Engineer: The target is an H-type lectin domain-containing protein from Nostocales, with this sequence: MNPKLWNLTTGTGSRKFVTHVYFEEPYQNIPTVTVSLTGLDTNNLANQRIVVKPINITLTGFDLEFSTWADSGVYSVWSNWTAFGNNA

The starting design is a 90-residue minibinder: DELLLEFSFYIFDDDDDDEEEVTVTVRYDKDKNEFIFTFKSDNYTTTFRFPADGSDFVLQQSSIRFKNSDDDDGLEIEEGPRPVFKIKLQ

Folding the sequences together gives this model.
Amino acid sequence: MNPKLWNLTTGTGSRKFVTHVYFEEPYQNIPTVTVSLTGLDTNNLANQRIVVKPINITLTGFDLEFSTWADSGVYSVWSNWTAFGNNA
Amino acid sequence: DELLLEFSFYIFDDDDDDEEEVTVTVRYDKDKNEFIFTFKSDNYTTTFRFPADGSDFVLQQSSIRFKNSDDDDGLEIEEGPRPVFKIKLQ
Repeated sequence: MNPKLWNLTTGTGSRKFVTHVYFEEPYQNIPTVTVSLTGLDTNNLANQRIVVKPINITLTGFDLEFSTWADSGVYSVWSNWTAFGNNA
Repeated sequence: DELLLEFSFYIFDDDDDDEEEVTVTVRYDKDKNEFIFTFKSDNYTTTFRFPADGSDFVLQQSSIRFKNSDDDDGLEIEEGPRPVFKIKLQ
């Protein structure tokens, strides 16, 4: 089976897409990570539903999660992330 | 709280050709022996506290775009520049 594919465009119910972000350099302690949604492209057939959040934050990276639910369809998202913490 | 340092950096919204300026202030809380980092832009304000233990700090950030293309065999990912800032507090 191939790598993970974007799965928020079609279907119904709770759907999540997760990708891993690697830090350029590791941190000494688990850093603070914030994310923001800077763009969104959806169909016009249902309410627009999107959540972005960082999960599984480690010294070397974190998982970036996008989610939608119900009958929403999301074609594309733009996001920024920022990590901040102690230098190793 | 005593202000120690203030500087700004920019993040790009690649799709809109926009720049968002983020201002970082660092204050020292001597009662708790902690540094207080405030990140502020037009869109948000976030504050973090860290023990004053002599270590340096690193900020990293990037922009990422994801889209599905059924005709092009799946996911397209585009990531912008990835600046890394090292912050030293005397």

How does it sit?

Analyst: All the structures and binding effects here are computed, not measured. The binder's fifth strand and its flanking loops pair, backbone to backbone, with the target from Y75 to N87. Binder F37, F39, F50, F57 and L59 gather around target F84, while at the other end binder F66 and L75 rest against target W6 and F17.

Engineer: Binder S62 pairs with the backbone of target W81 and lies against that residue, which binder E79 only grazes. Is binding lower or higher after S62I with E79D?

Analyst: Lower, by prediction, so the starting design remains the incumbent. No reliable bound arrangement emerges. A branched isoleucine may crowd the tryptophan, but the two substitutions aren't separated.

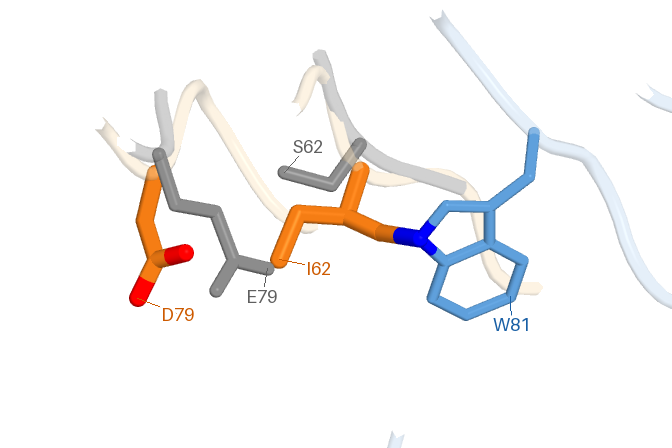
S62I and E79D beside target W81, with old side chains gray, new ones orange and target residues blue. Each close-up shows one of several predicted models, with close polar atoms joined by dashes; only those that persist from model to model count as bonds in the text.

Engineer: Binder F12 brushes target N80. Binder Q60 touches target F23, Y27 and W81, and hydrogen-bonds to Y27 and the E24, E25 and A83 backbones. Is complex formation favoured or disfavoured by F12M with Q60Y?

Analyst: Neither, in the model, and the incumbent stays. M12 still brushes N80. Y60 keeps the aromatic neighbours and the E25 and A83 bonds but loses the other hydrogen bonds, and a few contacts elsewhere disappear. Ring packing may compensate.

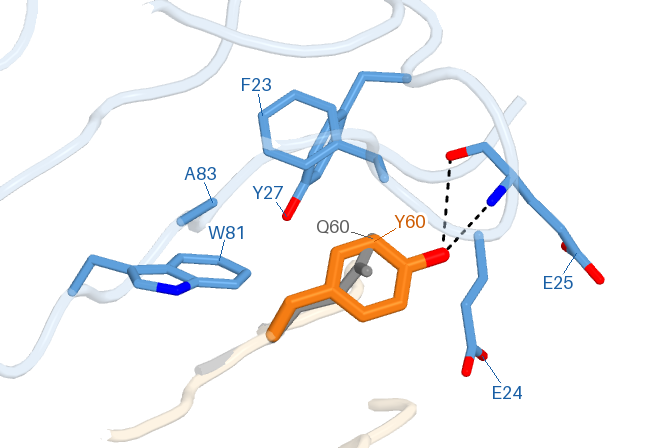
Q60Y among target F23, E24, E25, Y27, W81 and A83.

Engineer: F48, in the binder's fourth strand, leans on target T32. Does F48N compromise recognition?

Analyst: No, predicted recognition is unaffected, and the substitution isn't kept. Asparagine still touches T32 and adds a hydrogen bond. Threonine has both a methyl and a hydroxyl, which may let it accept either partner.

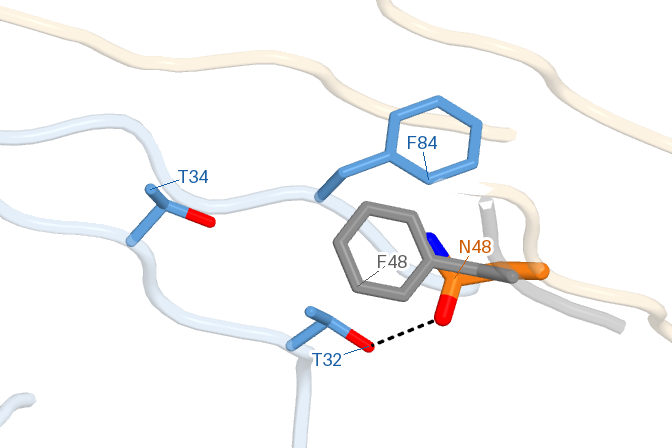
F48N with target T32, T34 and F84.

Engineer: Binder loop residue D56 shares a backbone hydrogen bond with target N87. Does the D56A variant hold on more tightly?

Analyst: Seemingly not; its modelled grip loosens, with no dependable placement, so D56 stays. Alanine could make the same backbone bond, so that contact doesn't explain the loss. Aspartate might help shape the loop.

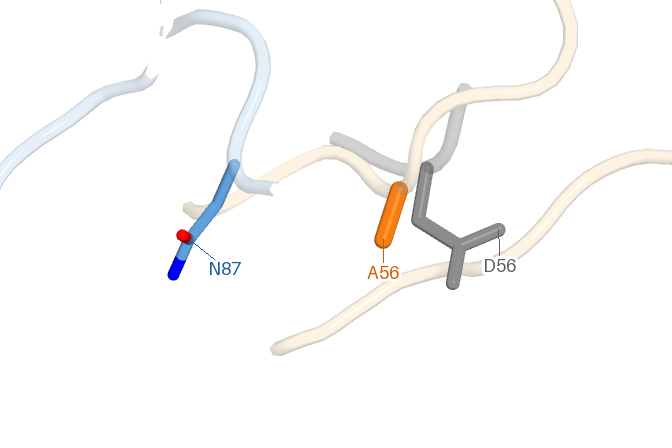
D56A next to target N87.

Engineer: R65, on the binder's pairing strand, lies against target W78. Would ordering R65L give me a better binder?

Analyst: No, an equivalent one is expected, so the incumbent stands. Leucine also lies against W78, with small contact shifts elsewhere. The tryptophan probably needs only a hydrocarbon surface, which both side chains supply.

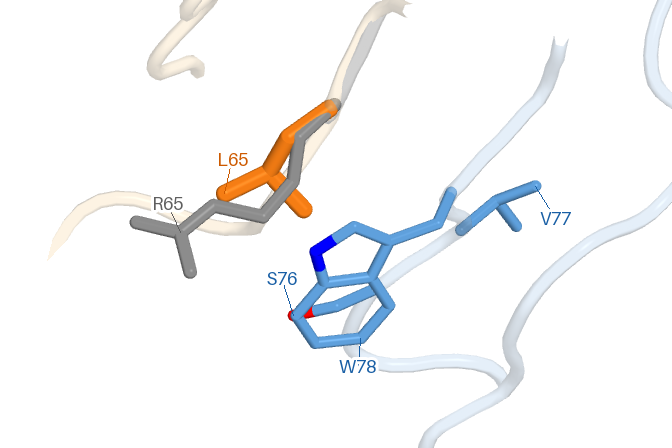
R65L alongside target S76, V77 and W78.

Engineer: Binder T46 has no steady target contact, while Q60 has its network around target E24, E25 and Y27. Would I regret ordering T46L with Q60R?

Analyst: Not really; predicted binding is about the same, and neither is carried forward. L46 skims target T34. R60 keeps the Y27 and A83 bonds and the W81 contact, but lets go of F23, E24 and E25. The full glutamine network appears dispensable, unless L46 offsets its loss.

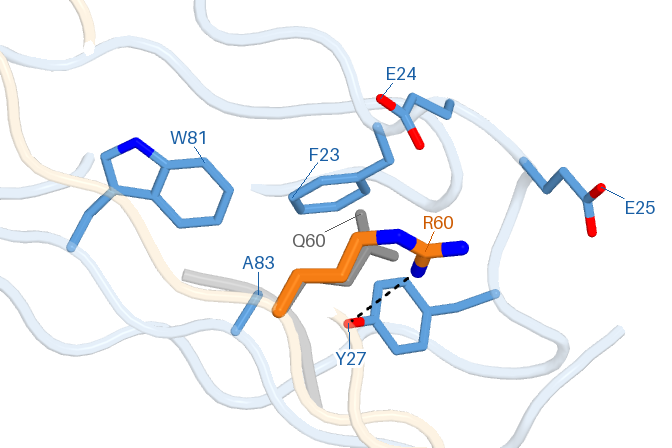
Q60R with target F23, E24, E25, Y27, W81 and A83.

Engineer: F50, in the binder's fourth strand, covers target F84 and G85. Is binding lower or higher after F50I?

Analyst: Predicted binding is lower, with no convincing complex, so F50 stays. The shorter, branched isoleucine probably can't replace a broad ring on that surface.

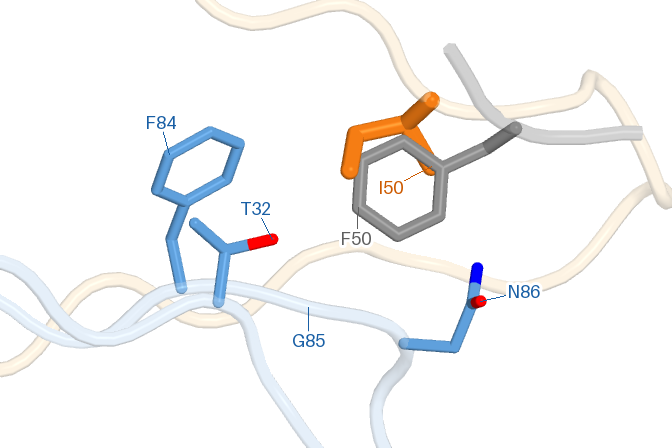
F50I near target T32, F84, G85 and N86.

Engineer: L59, on the binder's pairing strand, meets target T82 and F84. Does L59R favour or disfavour complex formation?

Analyst: It strongly disfavours it in the prediction, and the incumbent stays. There is no trustworthy arrangement to inspect, but a long, charged side chain is likely costly to bury among the hydrophobic residues around F84.

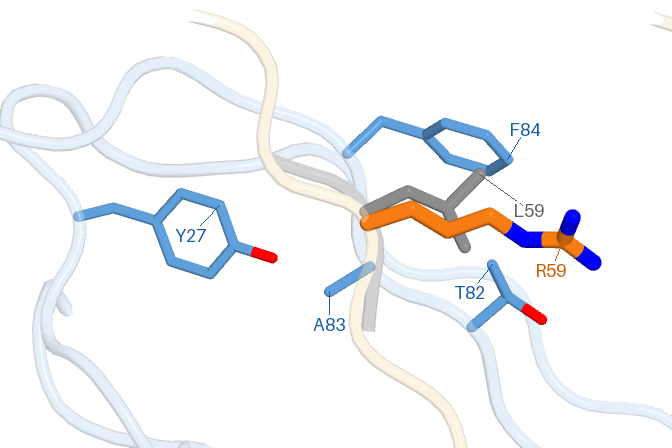
L59R with target Y27, T82, A83 and F84.

Engineer: Further along that strand, S63 hydrogen-bonds to target N80. Does S63R compromise recognition?

Analyst: No, computed recognition is unaffected, and serine remains. Arginine also bonds to N80, and binder Q61 gains a bond to target T82. This position seems to have room for polar side chains of quite different lengths.

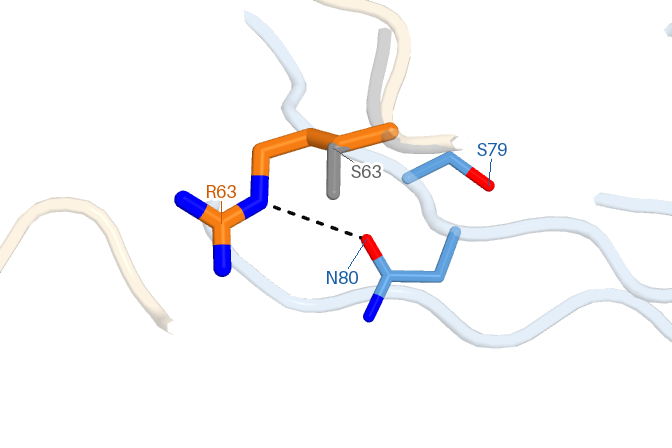
S63R beside target S79 and N80.

Engineer: Back to binder S62, with its backbone bond and packing against target W81. Does the S62G variant hold on more tightly?

Analyst: Seemingly yes, by prediction, and it becomes the incumbent. The backbone bond survives, although binder positions 62 and 64 stop packing against W81 and S63 loses its bond to N80. Binder Q61 gains a bond to target T82, and binder R82 meets target E24. Removing the side chain may let the strand settle over the bulky tryptophan, which would also fit the poorer design containing isoleucine here.

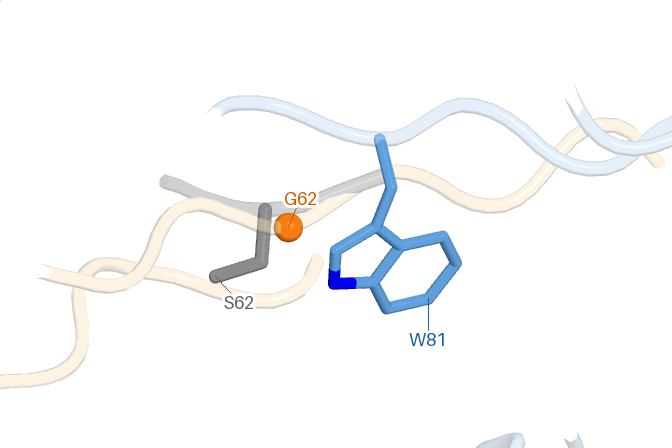
S62G opposite target W81.

Engineer: Binder V58 touches target Y27 and N87, with backbone bonds to Y27 and G85. Binder Q61 touches and hydrogen-bonds to target T82. Would ordering V58I with Q61L give me a better binder?

Analyst: Yes, a better one is predicted, and both join S62G in the incumbent. I58 keeps valine's contacts and also reaches target E25. L61 rests on T82 without the hydrogen bond, while binder L59 loses touch with T82. Extra nonpolar packing may help, though neither substitution can take the credit alone.

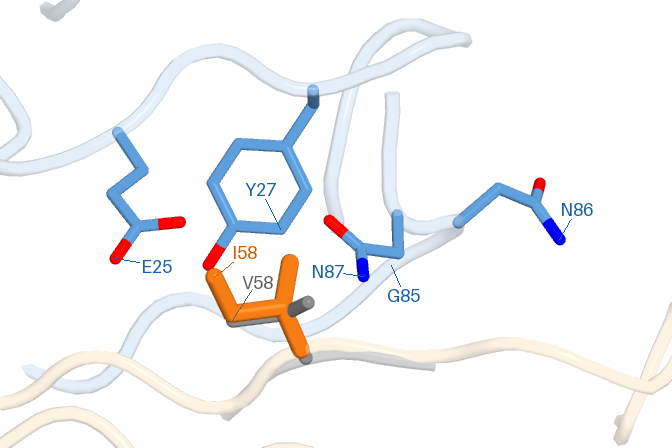
V58I among target E25, Y27, G85, N86 and N87.

Engineer: Binder I64 now has just a backbone bond with target S79. Is I64T something I'd regret ordering?

Analyst: Probably; predicted binding gets far worse, without a reliable placement, so I64 stays. Threonine could make that bond too, so the contacts don't account for it. Its hydroxyl may be unwelcome in hydrophobic packing that supports the strand.

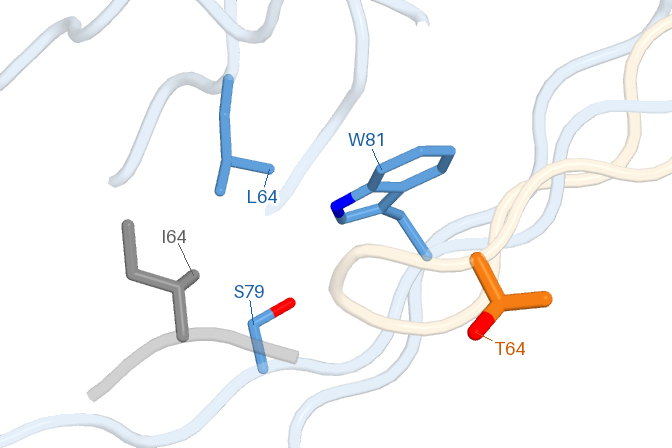
I64T overlaid on the earlier design's pose, with target L64, S79 and W81.

Engineer: F9, in the binder's first strand, makes only glancing contact with target N80. Is binding lower or higher after F9R?

Analyst: Far lower, as computed, and F9 is retained. No credible complex appears, and so faint a contact hardly explains that. The ring may support the binder's own fold, where a charge could be disruptive.

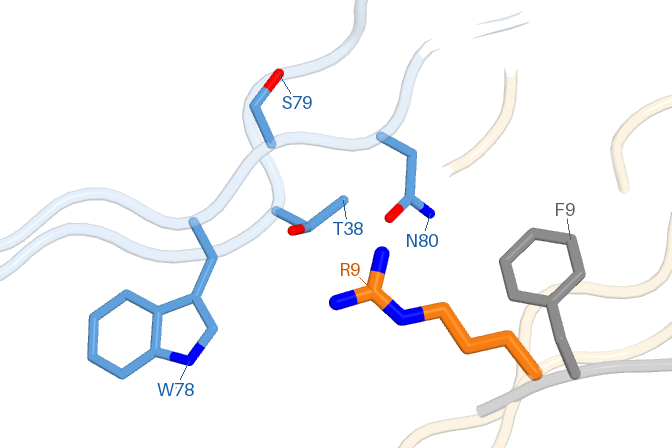
F9R overlaid on the earlier design's pose, with target T38, W78, S79 and N80.

Engineer: Binder I11, also in the first strand, touches target T38, and F57 on the pairing strand spans target F84, G85 and N86. Is complex formation favoured or disfavoured by I11L with F57L?

Analyst: Disfavoured, in the model, so neither is kept. L11 merely grazes target N80, and L57 reaches only F84. Binder F48 picks up F84, but I58 loses target E25. Reduced coverage is a plausible cause, and either substitution could be responsible.

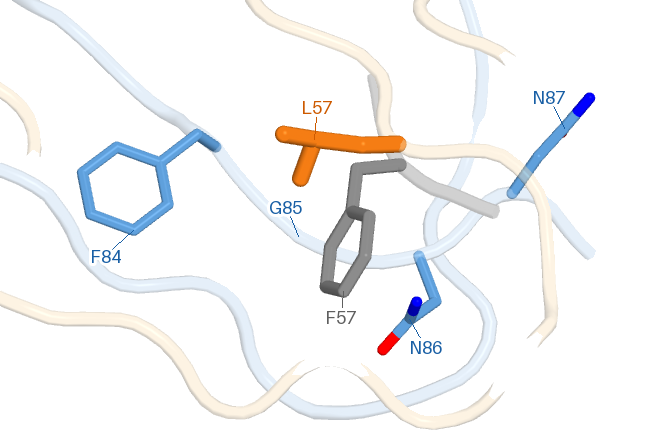
F57L along target F84, G85, N86 and N87.

Engineer: Binder L59 now rests only on target F84. Does L59A compromise recognition?

Analyst: No, predicted recognition improves, and this is the new incumbent. Alanine still touches F84. Elsewhere, binder E20 bonds to target N80, while binder F39 and N43 reach target T82 and T38 respectively. A small nonpolar residue may let the sheet sit closer, consistent with the large, charged arginine faring so badly.

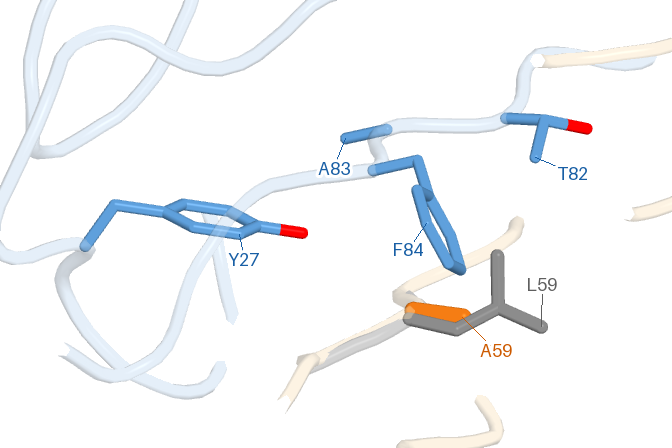
L59A with target Y27, T82, A83 and F84.

Engineer: F37, in the binder's third strand, also presses on target F84. Does the F37L variant hold on more tightly?

Analyst: Seemingly yes; its computed grip tightens, and the substitution is kept. Leucine maintains the F84 contact and binder F57 gains target G85, while binder F39 and A59 come away from F84. A smaller hydrophobic side chain may ease a crowded cluster.

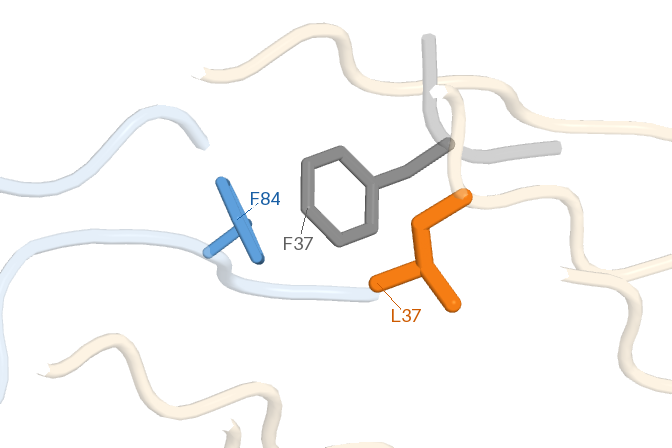
F37L beside target F84.

Engineer: Which design is best overall?

Analyst: The one carrying F37L, V58I, L59A, Q61L and S62G. It is predicted to bind far better than the start, with a confidently modelled interface: DELLLEFSFYIFDDDDDDEEEVTVTVRYDKDKNEFILTFKSDNYTTTFRFPADGSDFIAQLGSIRFKNSDDDDGLEIEEGPRPVFKIKLQ

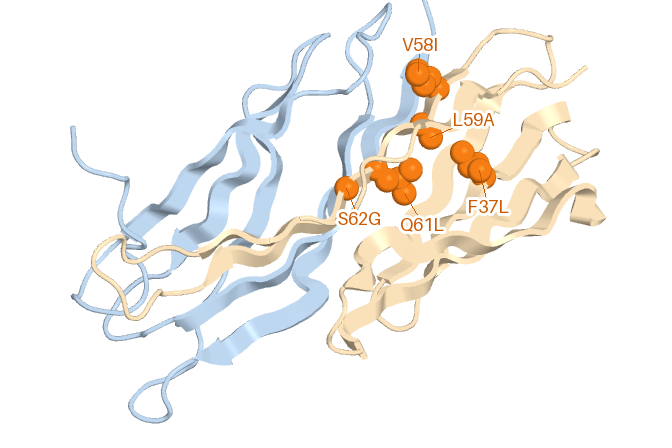
The final complex, with the target pale blue, the binder pale orange and side chains that differ from the start as orange spheres.

Engineer: What does this target want from a binder?

Analyst: The predictions favour a strand paired along target Y75 to N87, with small binder residues at two points: glycine at 62, opposite target W81, and alanine at 59. Around target F84 they favour leucine at binder position 37 and phenylalanine at 50, and possibly at 57. Isoleucine at 58 and leucine at 61 are supported as a pair. Binder F66 and L75 cover target W6 and F17, though no substitution tests them.

Binder positions 48, 63 and 65 tolerate the alternatives tried, as 60 appears to. The predictions argue against arginine at 59 or 9, threonine at 64, isoleucine at 50, alanine at 56 and probably bulk at 62. They favour keeping binder F9 and I64 hydrophobic, even though those side chains make little contact with the target.